The starting design is a 79-residue minibinder that lays two helices against the strands and loops of its target, a DUF504 domain-containing protein from Flavobacteriia.

Target sequence: MDTTNFVQIEKEEVAGLHFPKEEVLEDTDLIAIRKADVNRAISLGNLEHYKVKIYFADDSGEKVVHTTIWAVTDVAIVLKQHVLIPTHRIIKLEI

Starting binder sequence: GPSTVLDPKLLAEIEREMREALGRIRQVVEDFDPKAQDETTRAVLQSLIDDFAEKHGVDPSLYYEVADRIAKEFLKALQ

The two are predicted to dock like this:
Amino acid sequence: MDTTNFVQIEKEEVAGLHFPKEEVLEDTDLIAIRKADVNRAISLGNLEHYKVKIYFADDSGEKVVHTTIWAVTDVAIVLKQHVLIPTHRIIKLEI
Amino acid sequence: GPSTVLDPKLLAEIEREMREALGRIRQVVEDFDPKAQDETTRAVLQSLIDDFAEKHGVDPSLYYEVADRIAKEFLKALQ
Repeated sequence: MDTTNFVQIEKEEVAGLHFPKEEVLEDTDLIAIRKADVNRAISLGNLEHYKVKIYFADDSGEKVVHTTIWAVTDVAIVLKQHVLIPTHRIIKLEI
Repeated sequence: GPSTVLDPKLLAEIEREMREALGRIRQVVEDFDPKAQDETTRAVLQSLIDDFAEKHGVDPSLYYEVADRIAKEFLKALQ
């Protein structure tokens, strides 16, 4: 997928977003790759100040944040500033 | 080192921030299964505690008990 048209926002803006319930990816191979990348990004985030690009879609469109991941649960990425992005809305990670 | 003194004003402040943060994530978390709700809620509160403790130069362990109480209250309200 071409990500050049994703709207860049700051992590503080994520708190105001609304996320549809629907999984954003249709390809199960891409979903598996996303899961693996999310797990790898935690390992890198724990190495202090390592930022990743998180490409996702809320209800208004495709967006990207460039920030550190504080934690991951089974269903969401927790960013610093106590905001989160549900994993089913993540299109890809750029590590 | 970070202060281990529990300041009532800071306690009241972080409690307000916890409730506000959980209010913002409710629409995302409410549709998760109960285990995921619990795990995600507590991860968000831990992130807040870590940021707050760093900002104010206090020991984050001062706030684990209030976070547990607020998490339980929030999770119960989701059920």

On the binder's first helix, I25 and V28 rest against target L84, while D31 forms a salt bridge with target K21. Binder F32, in the connecting loop, meets target V75. The second helix runs past target T73, V78, H82 and W70. All the structures, and all judgments of stronger, weaker or unchanged binding, come from computation rather than measurement. Each trial is compared with the incumbent, the best design so far.

Trial 1. What is the verdict on V29K: tighter, looser or the same binding?

Result: Looser, by prediction. On the first helix, V29 only grazes target L84, and lysine finds no steady partner. The neighbouring binder V28 also loses its contact with target L84, so the charge may unsettle the hydrophobic packing nearby.

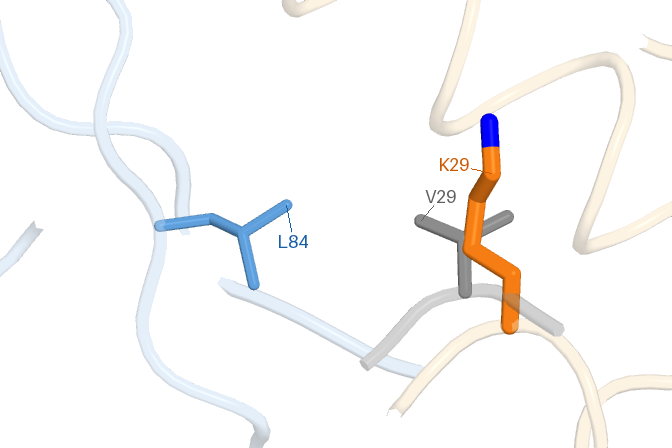
V29K beside target L84, with the old side chain gray, the new one orange and the target blue. These views use one predicted model apiece and draw its polar contacts as dashes; a bond that most other predictions lack is treated as absent in the text.

Trial 2. If we swap in Q27V and F32I, does the binder hold the target any differently?

Result: Yes, its predicted hold is far weaker. In the incumbent, Q27 lies against target H18 and hydrogen-bonds to the backbone of target L17, while binder F32 covers target V75. The variant cannot be placed reliably on the target, and neither replacement can be blamed alone.

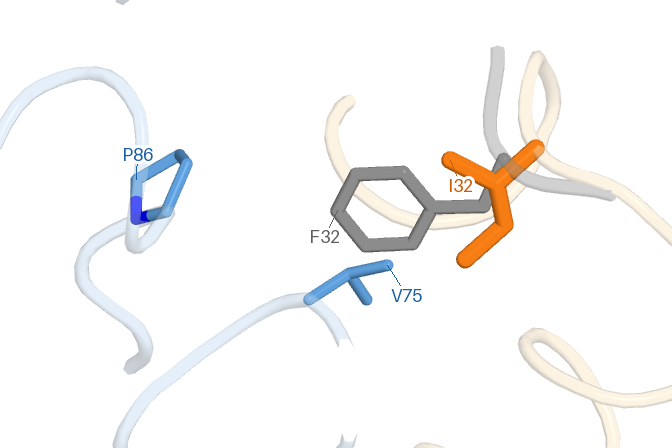
F32I with target V75 and P86.

Trial 3. How do Q27D and D50S affect affinity?

Result: There is no discernible effect on computed affinity. Aspartate gives up the backbone bond to target L17 and only brushes target H18, while serine, on the second helix, settles against target W70. Either that bond is dispensable or the two changes offset each other.

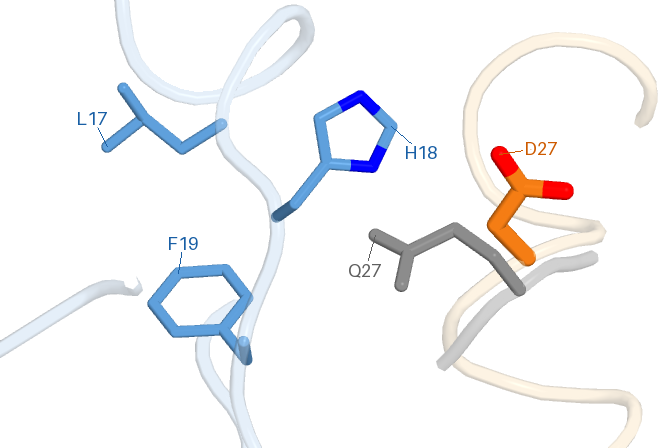
Q27D with target L17, H18 and F19.

Trial 4. For binding, is I25R an upgrade or a downgrade?

Result: A predicted downgrade. Arginine still leans on target L84, but binder V44 leaves target V78 and binder Q27 loses its backbone bond. New contacts between binder S47 and target H82 do not compensate. A long, charged side chain probably sits poorly against leucine.

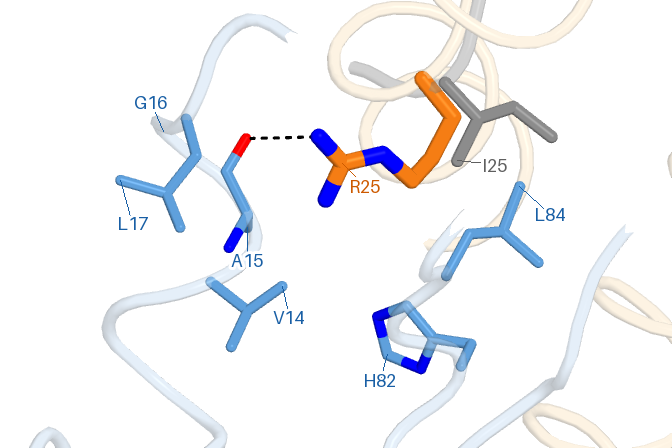
I25R with target residues including A15, L17, H82 and L84.

Trial 5. What happens to binding if we go with D31N?

Result: It is modelled as roughly unchanged. Asparagine stays against target K21 but, being neutral, forms no salt bridge. That charge pair seems to add little, as is common where water competes for both partners.

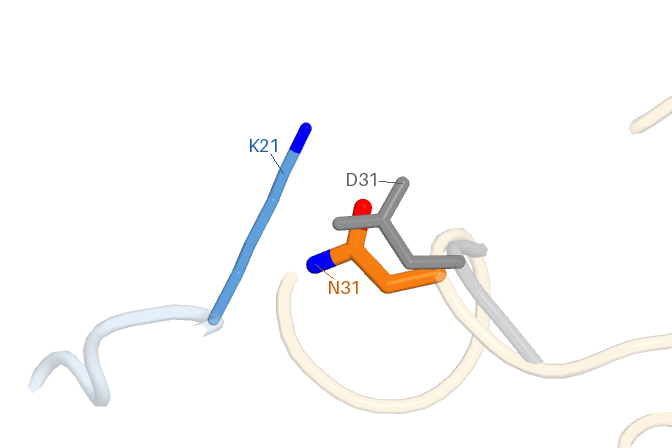
D31N with target K21.

Trial 6. Tighter, looser or the same with V28S and T40Q?

Result: Far looser in the prediction, with no trustworthy bound arrangement. Beforehand, binder V28 sits on target L84 and P86, and binder T40 hydrogen-bonds to target T73. A small polar serine would cover that greasy patch poorly, though the glutamine may share responsibility.

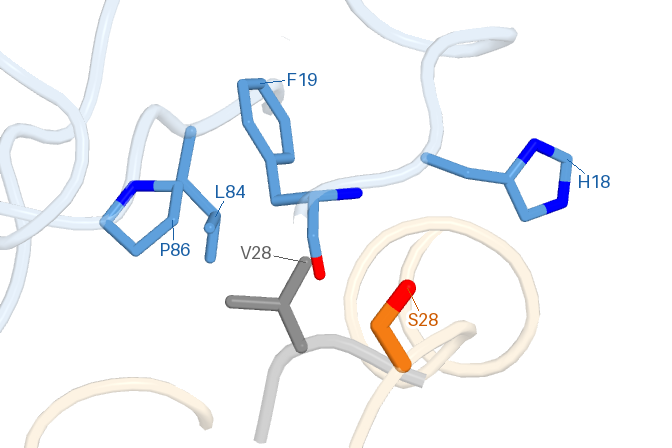
V28S, overlaid on the earlier design's pose, with target H18, F19, L84 and P86.

Trial 7. Does swapping in D51Y change the binder's hold?

Result: Not really; the expected hold is about the same. On the second helix, D51 skims target K80, Q81 and H82, whereas tyrosine lies against target W70. Bringing two aromatic rings together does not guarantee a gain.

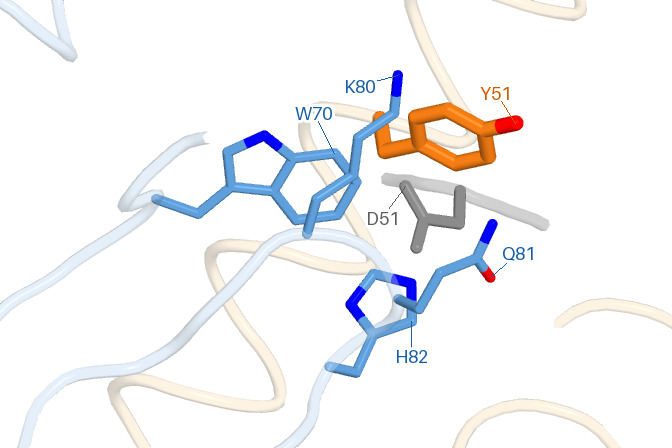
D51Y with target W70, K80, Q81 and H82.

Trial 8. What is the effect of A36V and L48V on affinity?

Result: Predicted affinity decreases. Both second-helix positions keep their partners, target V75 and H82 respectively, so these contacts leave the drop unexplained. Valine favors helices less than alanine or leucine does, which might matter at either site.

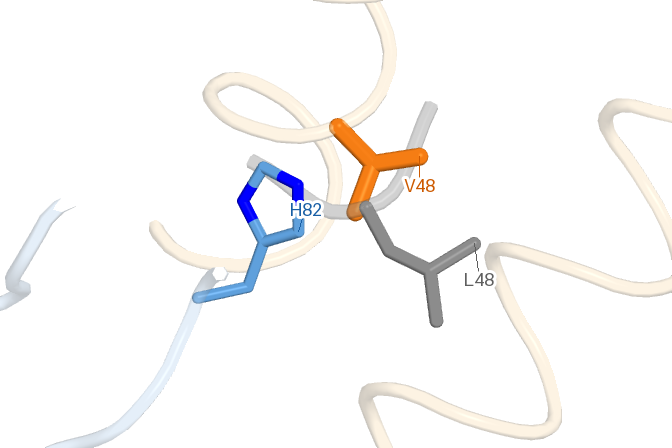
L48V with target H82.

Trial 9. Is the T40L variant an upgrade or a downgrade?

Result: An upgrade in computed binding. Threonine's hydrogen bond to target T73 gives way to leucine packing across target T73, V75, A76 and L84. One turn along the second helix, binder V44 now reaches target L84 too. Filling this largely nonpolar patch appears to be worth more than the polar bond. T40L is carried forward in the new incumbent.

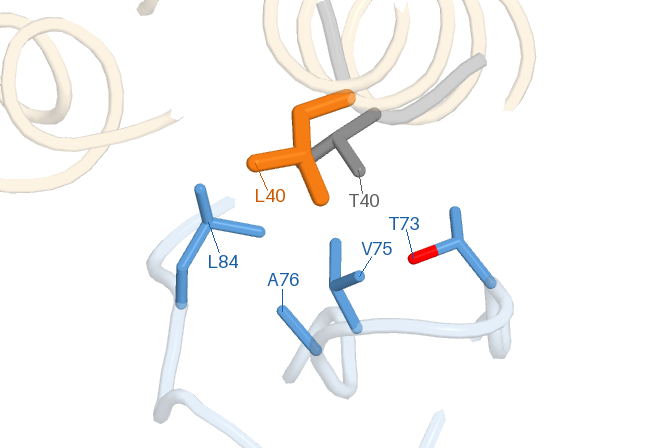
T40L with target T73, V75, A76 and L84.

Trial 10. What happens to binding with V29L and L48Y?

Result: It is predicted to get much weaker. Binder position 29 still hardly reaches target L84, and tyrosine meets target H82 as leucine does. Binder Q27, however, loses its bonds to the backbone of target A15 and L17. Added bulk may shift the helices, but we cannot tell which replacement is responsible.

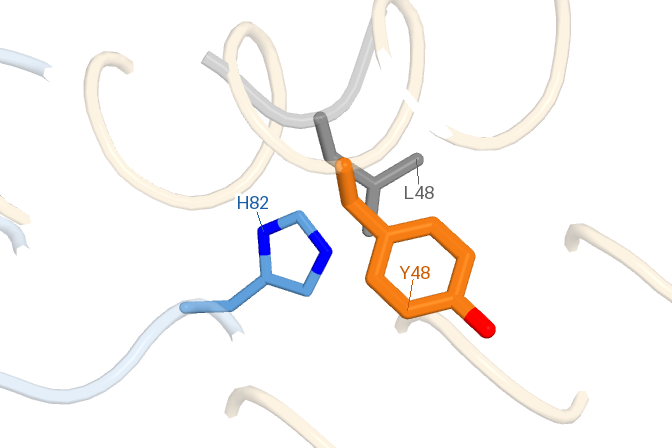
L48Y with target H82.

Trial 11. What is your verdict on V28W with S47M: tighter, looser or the same?

Result: Much looser, as modelled. The incumbent's V28 nestles among target F19, L84 and P86, and its S47 hydrogen-bonds to target H82. The variant's placement is too uncertain to read contacts from. Tryptophan plausibly overfills valine's space, although methionine's part is not isolated.

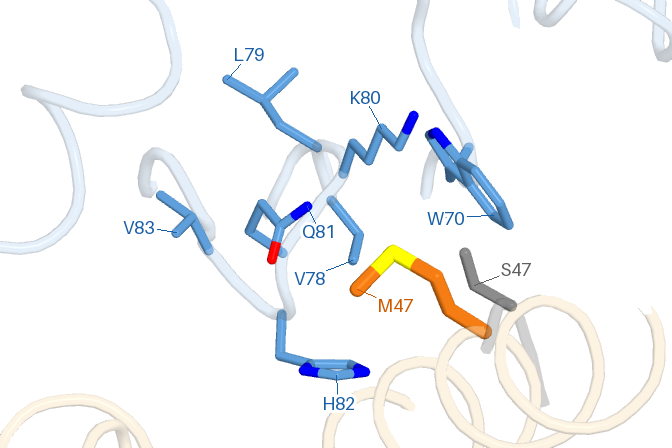
S47M with target residues including W70, V78, Q81 and H82.

Trial 12. If we swap in A21V, does the binder hold on any differently?

Result: Yes, it is expected to lose some hold. On the first helix, valine presses on target H82, which alanine scarcely reaches. Meanwhile binder R24 loses its contacts with target A15 and Q81, and binder Q27 its bond to target A15. The larger side chain may nudge the helix away from those partners.

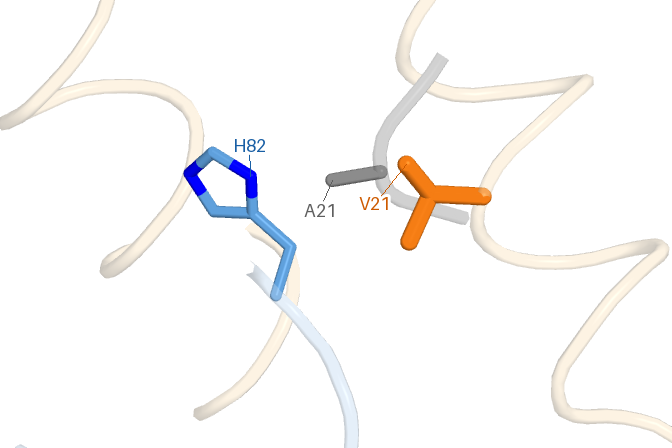
A21V with target H82.

Trial 13. How does affinity respond to I25Y?

Result: Computed affinity falls sharply. Tyrosine keeps isoleucine's contact with target L84, bonds to that residue's backbone and also reaches target V83. Yet binder R24 and Q27 lose their hydrogen bonds to the target backbone. The ring may make its local gains at the expense of how the whole first helix sits.

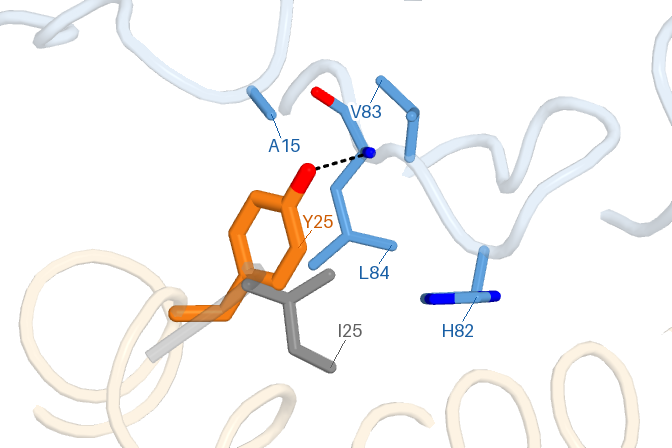
I25Y with target A15, H82, V83 and L84.

Trial 14. Is L48I an upgrade or a downgrade for binding?

Result: Neither; the prediction is a sideways move. Isoleucine rests on target H82 just as leucine does, suggesting that an aliphatic side chain of the same size serves equally well. The incumbent keeps L48.

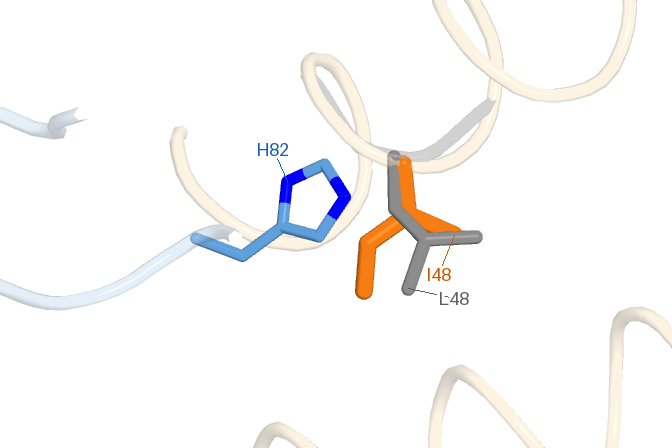
L48I with target H82.

Trial 15. What happens if we go with A36S and S47V?

Result: Predicted binding improves. Both positions are on the second helix. Serine at 36 makes fuller contact with target V75 than alanine does, while valine at 47 trades a hydrogen bond with target H82 for packing against target W70, V78 and Q81. Covering the tryptophan and valine is a plausible source of the gain, but neither replacement is tested alone. Both join T40L in the incumbent.

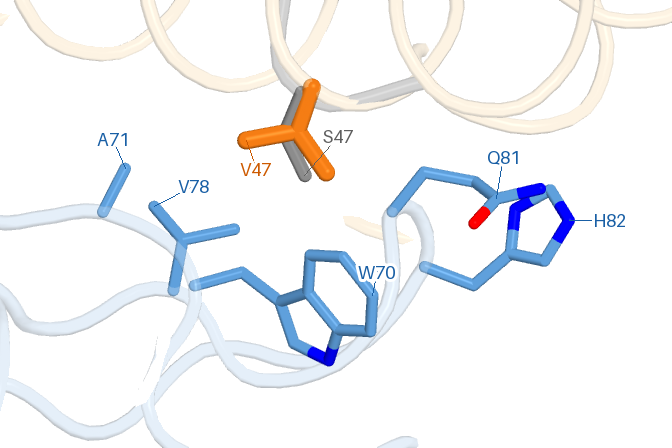
S47V with target W70, A71, V78, Q81 and H82.

Trial 16. Does I25N make binding tighter, looser or the same?

Result: Tighter, by prediction. Isoleucine simply lies against target H82 and L84. Asparagine hydrogen-bonds to the backbone of both while packing against target V83 and L84. Its compact amide can both donate and accept, which probably suits this strand edge better than bulky arginine or tyrosine, though those are tried in earlier incumbents. Binder D50 and D51 also come to rest on target W70. I25N is carried forward.

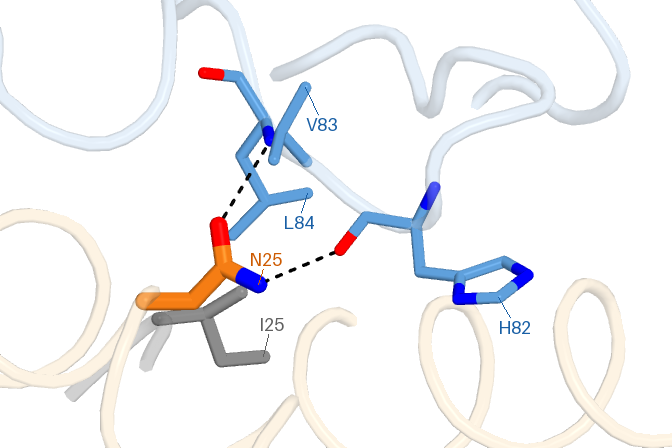
I25N with target H82, V83 and L84.

The best design overall carries I25N, A36S, T40L and S47V. It is predicted to bind far better than the start, and its interface is modelled with confidence.

Final binder sequence: GPSTVLDPKLLAEIEREMREALGRNRQVVEDFDPKSQDELTRAVLQVLIDDFAEKHGVDPSLYYEVADRIAKEFLKALQ

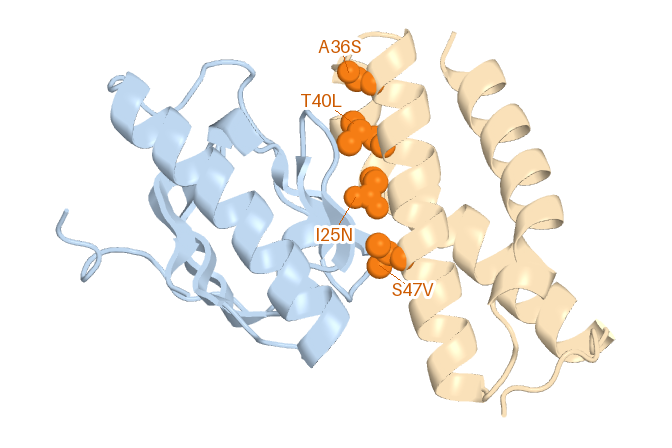
The whole final complex, with the target pale blue, the binder pale orange and the side chains that differ from the start as orange spheres.

So what does this target want from a binder? The predictions favor moderately sized hydrophobic side chains around target L84: valine at binder position 28, which also meets target F19 and P86, and leucine at 40, which spans target T73, V75 and A76. Beside them, they favor asparagine at binder position 25 to pair with the target's strand backbone. Valine at binder position 47, facing target W70 and V78, is favored in company with serine at 36, and either leucine or isoleucine serves at 48 against target H82.

The salt bridge from binder position 31 and an aromatic ring at 51 make little predicted difference. The predictions argue against arginine or tyrosine at binder position 25, lysine at 29 and valine at 21. Less firmly, because the evidence comes from paired replacements, they also discourage serine or tryptophan at 28, isoleucine at 32, and valine or tyrosine at 48.